# Side-chain changes in a nanobody designed against glutaredoxin

The target was a glutaredoxin from Pseudomonadota, one of a family of small thiol-disulfide redox proteins. The sequence used may represent one domain of the protein.

Target sequence: MSNIIIYTSTFCPYCTMAKRLLDKKGAVYSEINVDAEPGLRQEMVLKTKRRTVPQIYIGDFHVGGFDDLYALEQQSRLDPLLTS

Starting nanobody: EVQLVESGGGLVQPGGSLTLSCAASGFTFSIALMAWYRQAPGKKRELVAYINLFRRTWYMDSVKGRFTISRDNAKNSVYLQMNSLRAEDTAVYYCAKIEEGADLEDPDEIKYWGQGTLVTVSS

The site combined helical residues of the target (P13, Y14, M17, R20, L21, F66, D67, Y70 and Q74) with loop residues (F11, T52, V53, P54 and G65). Numbering runs sequentially along each chain and follows no antibody scheme.

All structures and outcomes were computed rather than measured, with each mutation judged by its predicted interface. Each mutant was made from, and compared with, the best design so far, called the baseline.

## 1. F54D

The first mutation replaced F54, in the binder's CDR2, with aspartate. The starting design could not be placed reliably on the target, so the phenylalanine had no assignable partners.

The mutant came out behind in the prediction and was set aside. Its placement was also uncertain. Trading an aromatic ring for a small charged group may have removed useful hydrophobic surface, but there were no contacts to confirm this.

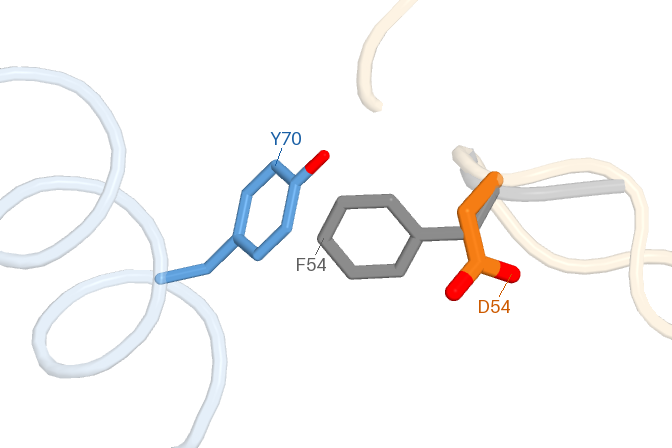
Close-up of F54D with the old binder laid onto the new pose, showing the old side chain in gray, the new one in orange and target Y70 in blue. In every panel, a dashed line is a polar contact in that particular model; some don't hold up in repeat predictions, and the text doesn't count them.

## 2. L104I

In CDR3, binder L104 became isoleucine. The baseline was still the starting design, so the leucine's contacts were unknown.

This mutant came out far ahead and became the baseline. The nanobody now had a defined position, with I104 against target F11 and P13. Leucine and isoleucine are isomers of similar hydrophobicity, so shape was the likely cause: branching at the beta carbon may fit these target rings better than branching one carbon farther out.

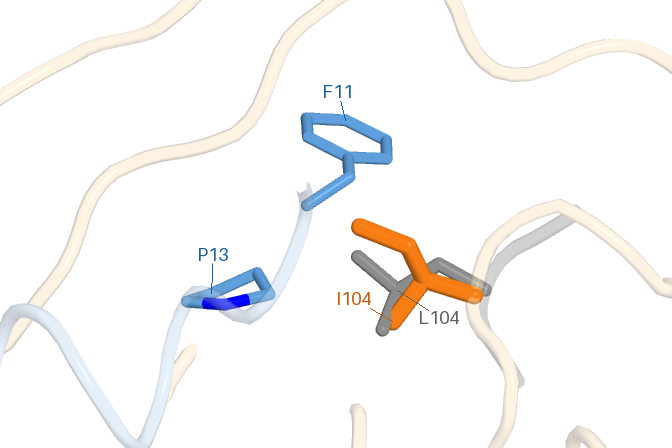
L104I shown with target F11 and P13.

## 3. I104Y

Binder I104, resting on target F11 and P13, was next changed to tyrosine.

The prediction put the mutant far behind, and isoleucine stayed. No dependable arrangement of the complex remained. Aromatic rings often stack well with phenylalanine and proline, but here the longer, rigid side chain probably did not fit the space that isoleucine occupied.

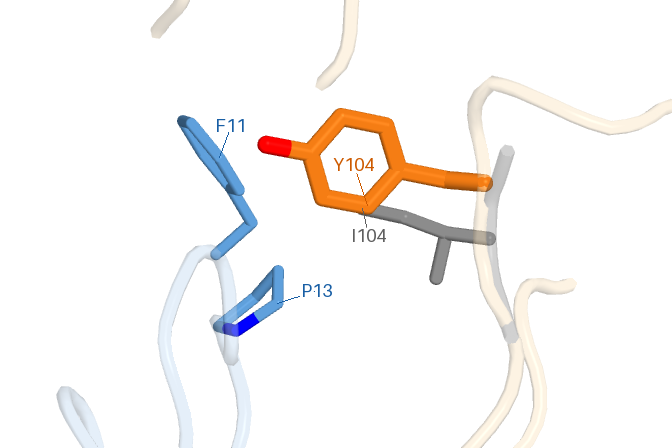
I104Y beside target F11 and P13.

## 4. Y50I

Y50, in the binder's CDR2, also lay against target F11 and P13. It was replaced with isoleucine.

The mutant fell far behind the baseline and was dropped. It could no longer be positioned with confidence. Tyrosine offers a broad, flat face to the target's rings, and a shorter, branched side chain presumably could not reproduce that surface, despite being hydrophobic.

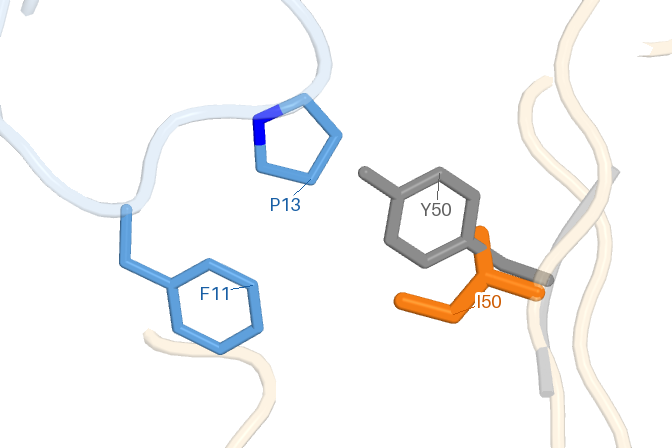
Y50I with target residues F11 and P13.

## 5. L53I

Binder L53 in CDR2 touched a hydrophobic patch formed by target M17, F66 and Y70. This mutation made it isoleucine.

The mutant came out ahead, and L53I joined L104I in the baseline. I53 kept the same partners, but its neighbours changed theirs. Binder F54 gained contact with target F66 and left L21 and K24, while binder I31 lost target Y70. The altered branching may have settled CDR2 more favorably toward F66, although the benefit could not be assigned to any one contact.

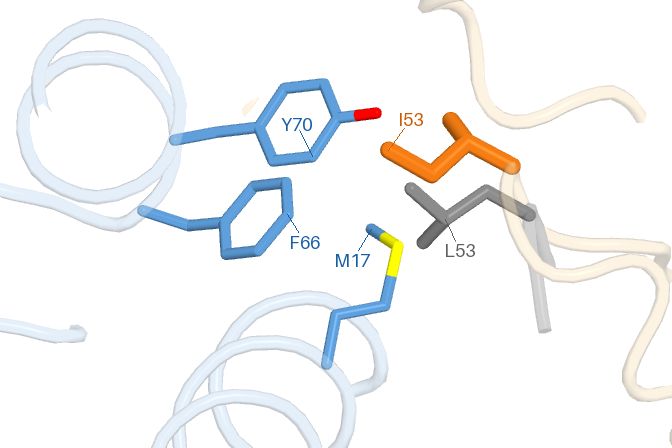
L53I among target M17, F66 and Y70.

## 6. E105H

E105, in the binder's CDR3, leaned against target F11. Histidine was put in its place.

In the prediction this mutant landed far behind, so glutamate was retained. H105 still touched F11, and the contacts did not explain the size of the drop. One possibility is that a compact ring adapted less easily to this spot than glutamate's flexible chain.

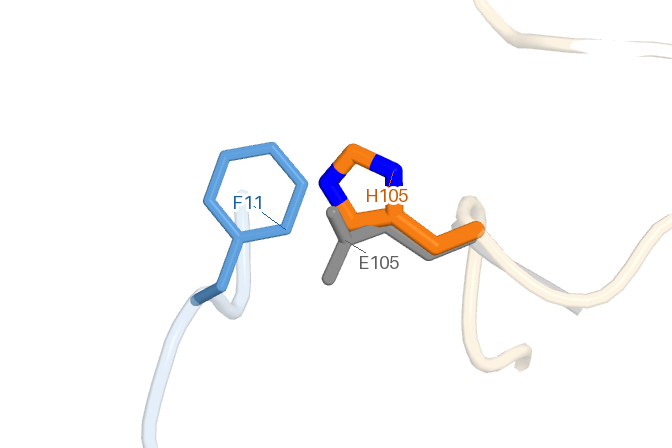
E105H next to target F11.

## 7. I104F

Phenylalanine replaced binder I104, the CDR3 residue in contact with target F11 and P13.

The mutant trailed by a wide margin, leaving the baseline unchanged. As with tyrosine, the nanobody's position became uncertain, so the tyrosine hydroxyl was unlikely to have been the main problem. Taken with the leucine result, this suggested a need for isoleucine's particular size and branching, beyond hydrophobicity alone.

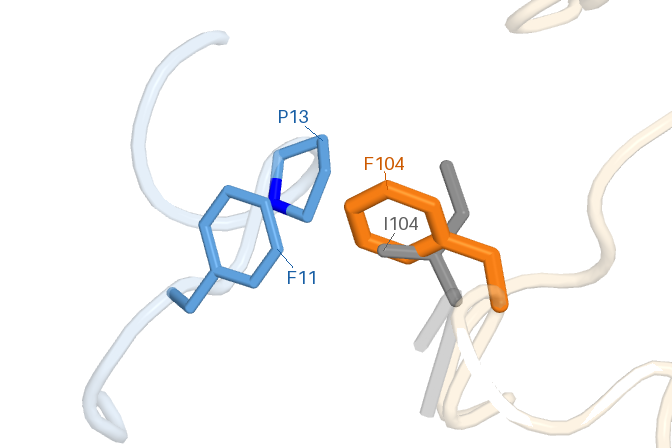
I104F drawn with target F11 and P13.

## 8. W58D

Binder W58 in CDR2, another partner of target F11, was mutated to aspartate.

This came out far behind and was not kept. The prediction no longer settled on a reliable complex. The mutation both removed a large aromatic surface and put a charge near a nonpolar ring, and either could have contributed.

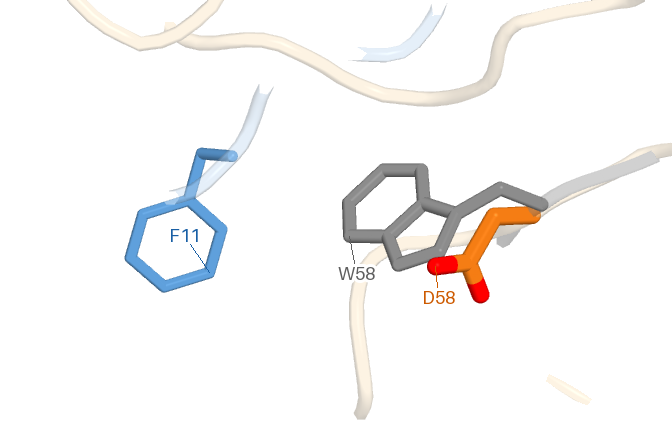
W58D alongside target F11.

## 9. F54L

In the baseline, binder F54 reached from CDR2 to target M17, R20, F66 and Y70. It was changed to leucine.

The mutant finished far behind, and phenylalanine remained. No trustworthy placement was found for it. Both aspartate and leucine had now fared worse here, which suggested that a broad ring was needed to span the methionine and aromatic side chains of this patch.

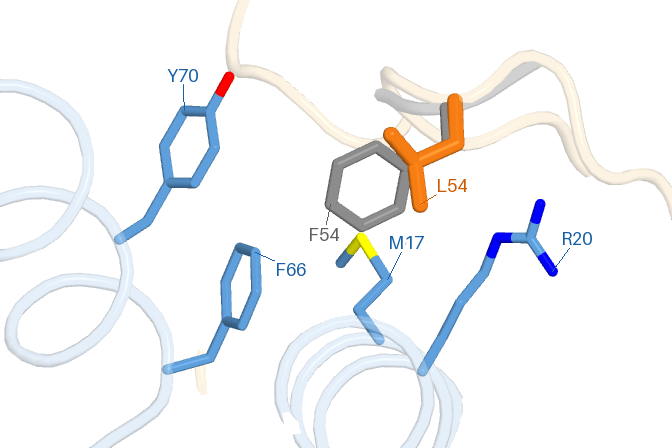
F54L with the mutant laid onto the earlier design's pose, showing target M17, R20, F66 and Y70.

## 10. I53V

Binder I53, in contact with target M17, F66 and Y70, was shortened to valine.

The prediction placed this mutant behind the baseline, which kept isoleucine. V53 still met M17 and F66 but no longer reached Y70. Valine retains the beta branch with one carbon fewer, so it probably filled the hydrophobic patch less completely.

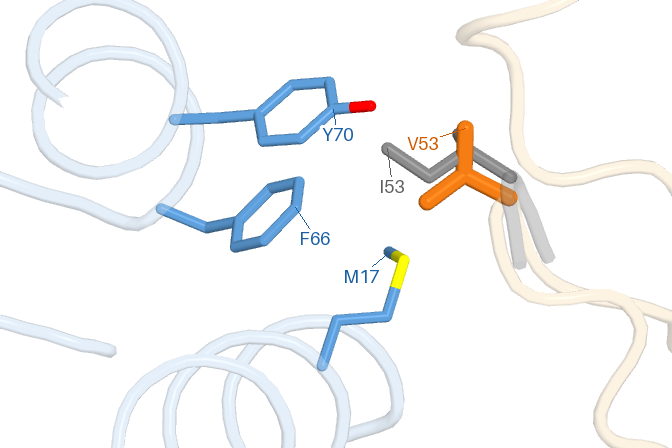
I53V with target M17, F66 and Y70.

## 11. R56D

R56, in the binder's CDR2, lay against target R20, bringing positive charges close together. It became aspartate.

The mutant moved ahead in the prediction, and R56D was carried forward with L53I and L104I. D56 formed a salt bridge with R20, and in CDR3 binder E100 gained a contact with target D67. The likeliest reason for the gain was that repulsion at R20 had become attraction. The E100 contact was harder to read as favorable, since both residues are acidic.

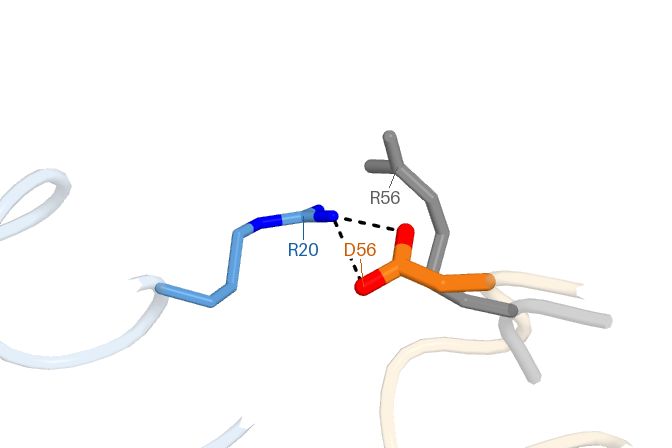
R56D beside target R20.

## 12. I53V

Valine was tried at binder position 53 in the baseline that now carried D56. There, I53 still touched target M17, F66 and Y70.

Once more the mutant came out behind, and isoleucine stayed. This time V53 kept all those partners. Binder I31 and F54 picked up contacts with target Y70, while binder L33 lost target M17. Losing Y70 therefore could not account for both valine results, and looser packing by the smaller side chain was the more consistent inference.

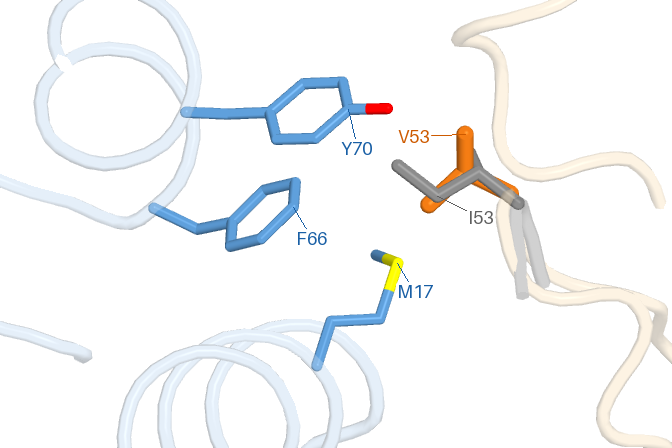
I53V viewed with target residues M17, F66 and Y70.

## 13. E105R

Binder E105, beside target F11, was changed to arginine, reversing its charge.

The mutant came out about level with the baseline and was not adopted. R105 maintained the contact with F11, although binder Y50 lost its own contact with that ring. A negative charge thus seemed unnecessary at position 105. Glutamate and arginine both have flexible methylene groups to lay against a ring, which might explain why they were tolerated where histidine, on an earlier baseline, was not.

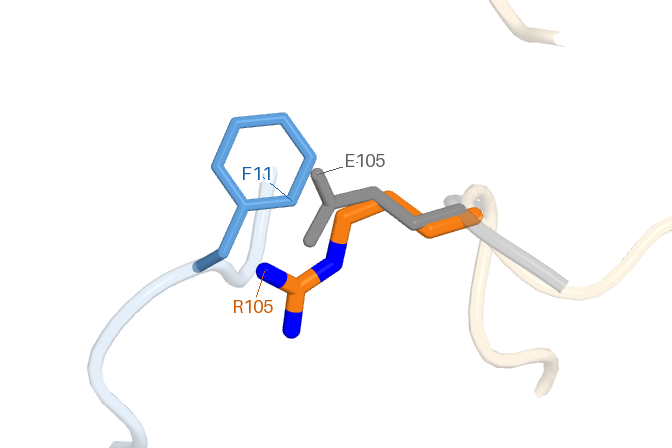
E105R shown with target F11.

## 14. Y50V

Valine replaced binder Y50, which contacted target F11 and P13 from CDR2.

The prediction left this mutant far behind, so tyrosine was kept. V50 touched only P13. Binder W58 gained target P13 and T16, and binder I31 gained Y70, but binder I53 lost Y70 and F54 lost F66. The small side chain may have let CDR2 shift and disturbed the other hydrophobic patch. Losing F11 was probably not the whole explanation, since Y50 had lost that contact in E105R at no clear cost.

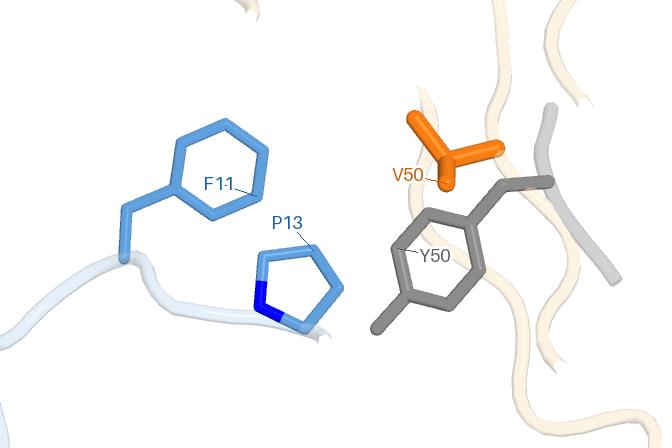
Y50V next to target F11 and P13.

## 15. E99D

E99, in the binder's CDR3, only grazed target Y14. It was shortened to aspartate.

Neither ahead nor behind to any clear degree, the mutant left the baseline as it was. D99 made similarly faint contact with Y14. With the charge conserved and so little of the residue engaged, its length apparently mattered little.

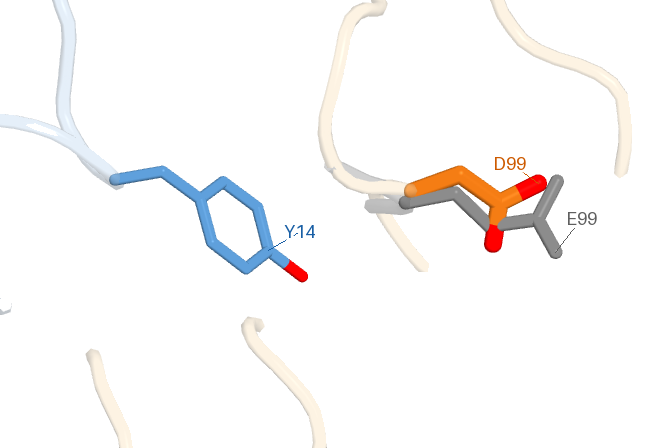
E99D with target Y14.

## 16. W58S

Binder W58, lying against target F11, was replaced with serine.

This mutant came out far behind and was discarded. S58 made no consistent contact with the target, and binder E100 lost its contact with target D67. Serine is uncharged, so the loss of tryptophan's large nonpolar surface was the simplest explanation covering both this mutation and W58D.

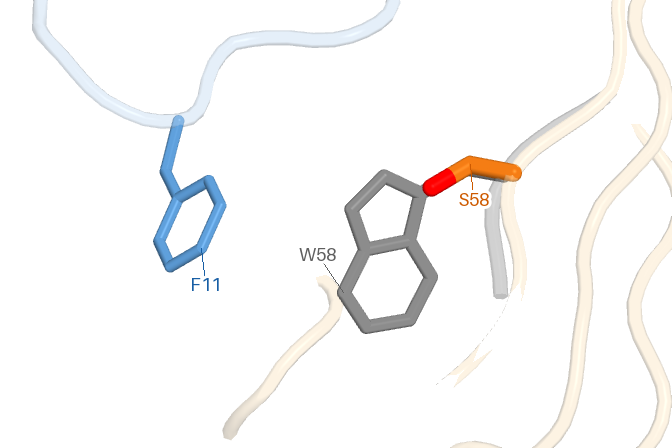
W58S drawn beside target F11.

## 17. Y50L

Binder Y50, with its ring against target F11 and P13, was mutated to leucine.

The mutant ended up behind in the prediction, and tyrosine stayed. L50 touched P13 but not F11. The backbone of binder E100 gained a hydrogen bond to target Y14, and binder I31 reached Y70, while binder L33 lost M17 and F54 lost F66. Leucine cost less than isoleucine or valine had against their baselines. Carrying its branch farther from the backbone, it may have mimicked tyrosine more closely, though still without replacing the ring.

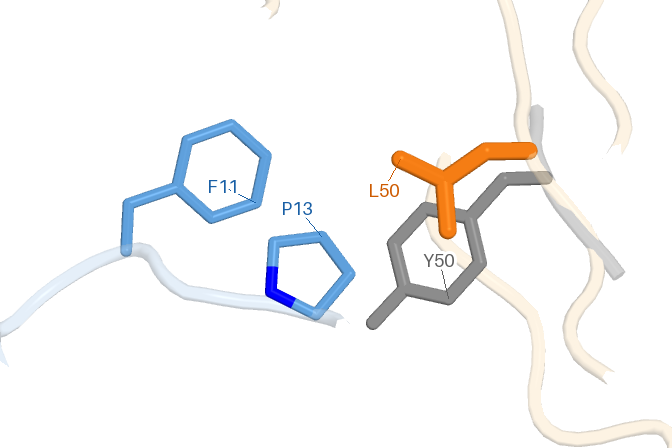
Y50L alongside target F11 and P13.

## The best design

The best design was mutant 11, carrying L53I, R56D and L104I. It came out far ahead of the starting nanobody, and its interface was predicted with confidence.

Final sequence: EVQLVESGGGLVQPGGSLTLSCAASGFTFSIALMAWYRQAPGKKRELVAYINIFRDTWYMDSVKGRFTISRDNAKNSVYLQMNSLRAEDTAVYYCAKIEEGADIEDPDEIKYWGQGTLVTVSS

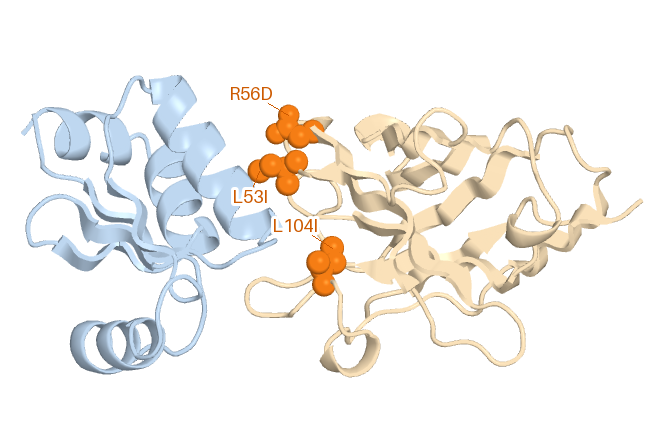
The whole final complex, with the target pale blue, the binder pale orange and the side chains that differ from the start as orange spheres.

## What this target wants from a binder

The predictions favored closely fitted nonpolar side chains on two patches. Around target F11 and P13, they preferred tyrosine at binder position 50, tryptophan at 58 and isoleucine at 104. Around target M17, F66 and Y70, they preferred isoleucine at binder position 53 and phenylalanine at 54. Beside that patch, aspartate at binder position 56 complemented target R20.

Other binder residues completed the modelled interface but were never varied, so their preferences remained unknown. L33 touched target P13, Y14 and M17, framework L47 met F11, and N52 met M17. The backbone of binder I98 hydrogen-bonded to target Y14, and binder E100 hydrogen-bonded to the backbone of target F66 and D67, despite the nearby like charge.

The predictions argued against aliphatic replacements for the binder's rings at 50 and 54, small polar residues at 58, leucine or aromatics at 104, leucine or valine at 53, and arginine facing target R20. Aspartate at 54 was also disfavored, on less certain structural evidence. There was more freedom at binder position 99, which accepted either acid, and at 105, which accepted glutamate or arginine but not histidine. On the hydrophobic patches, even moving one methyl group changed the predicted outcome.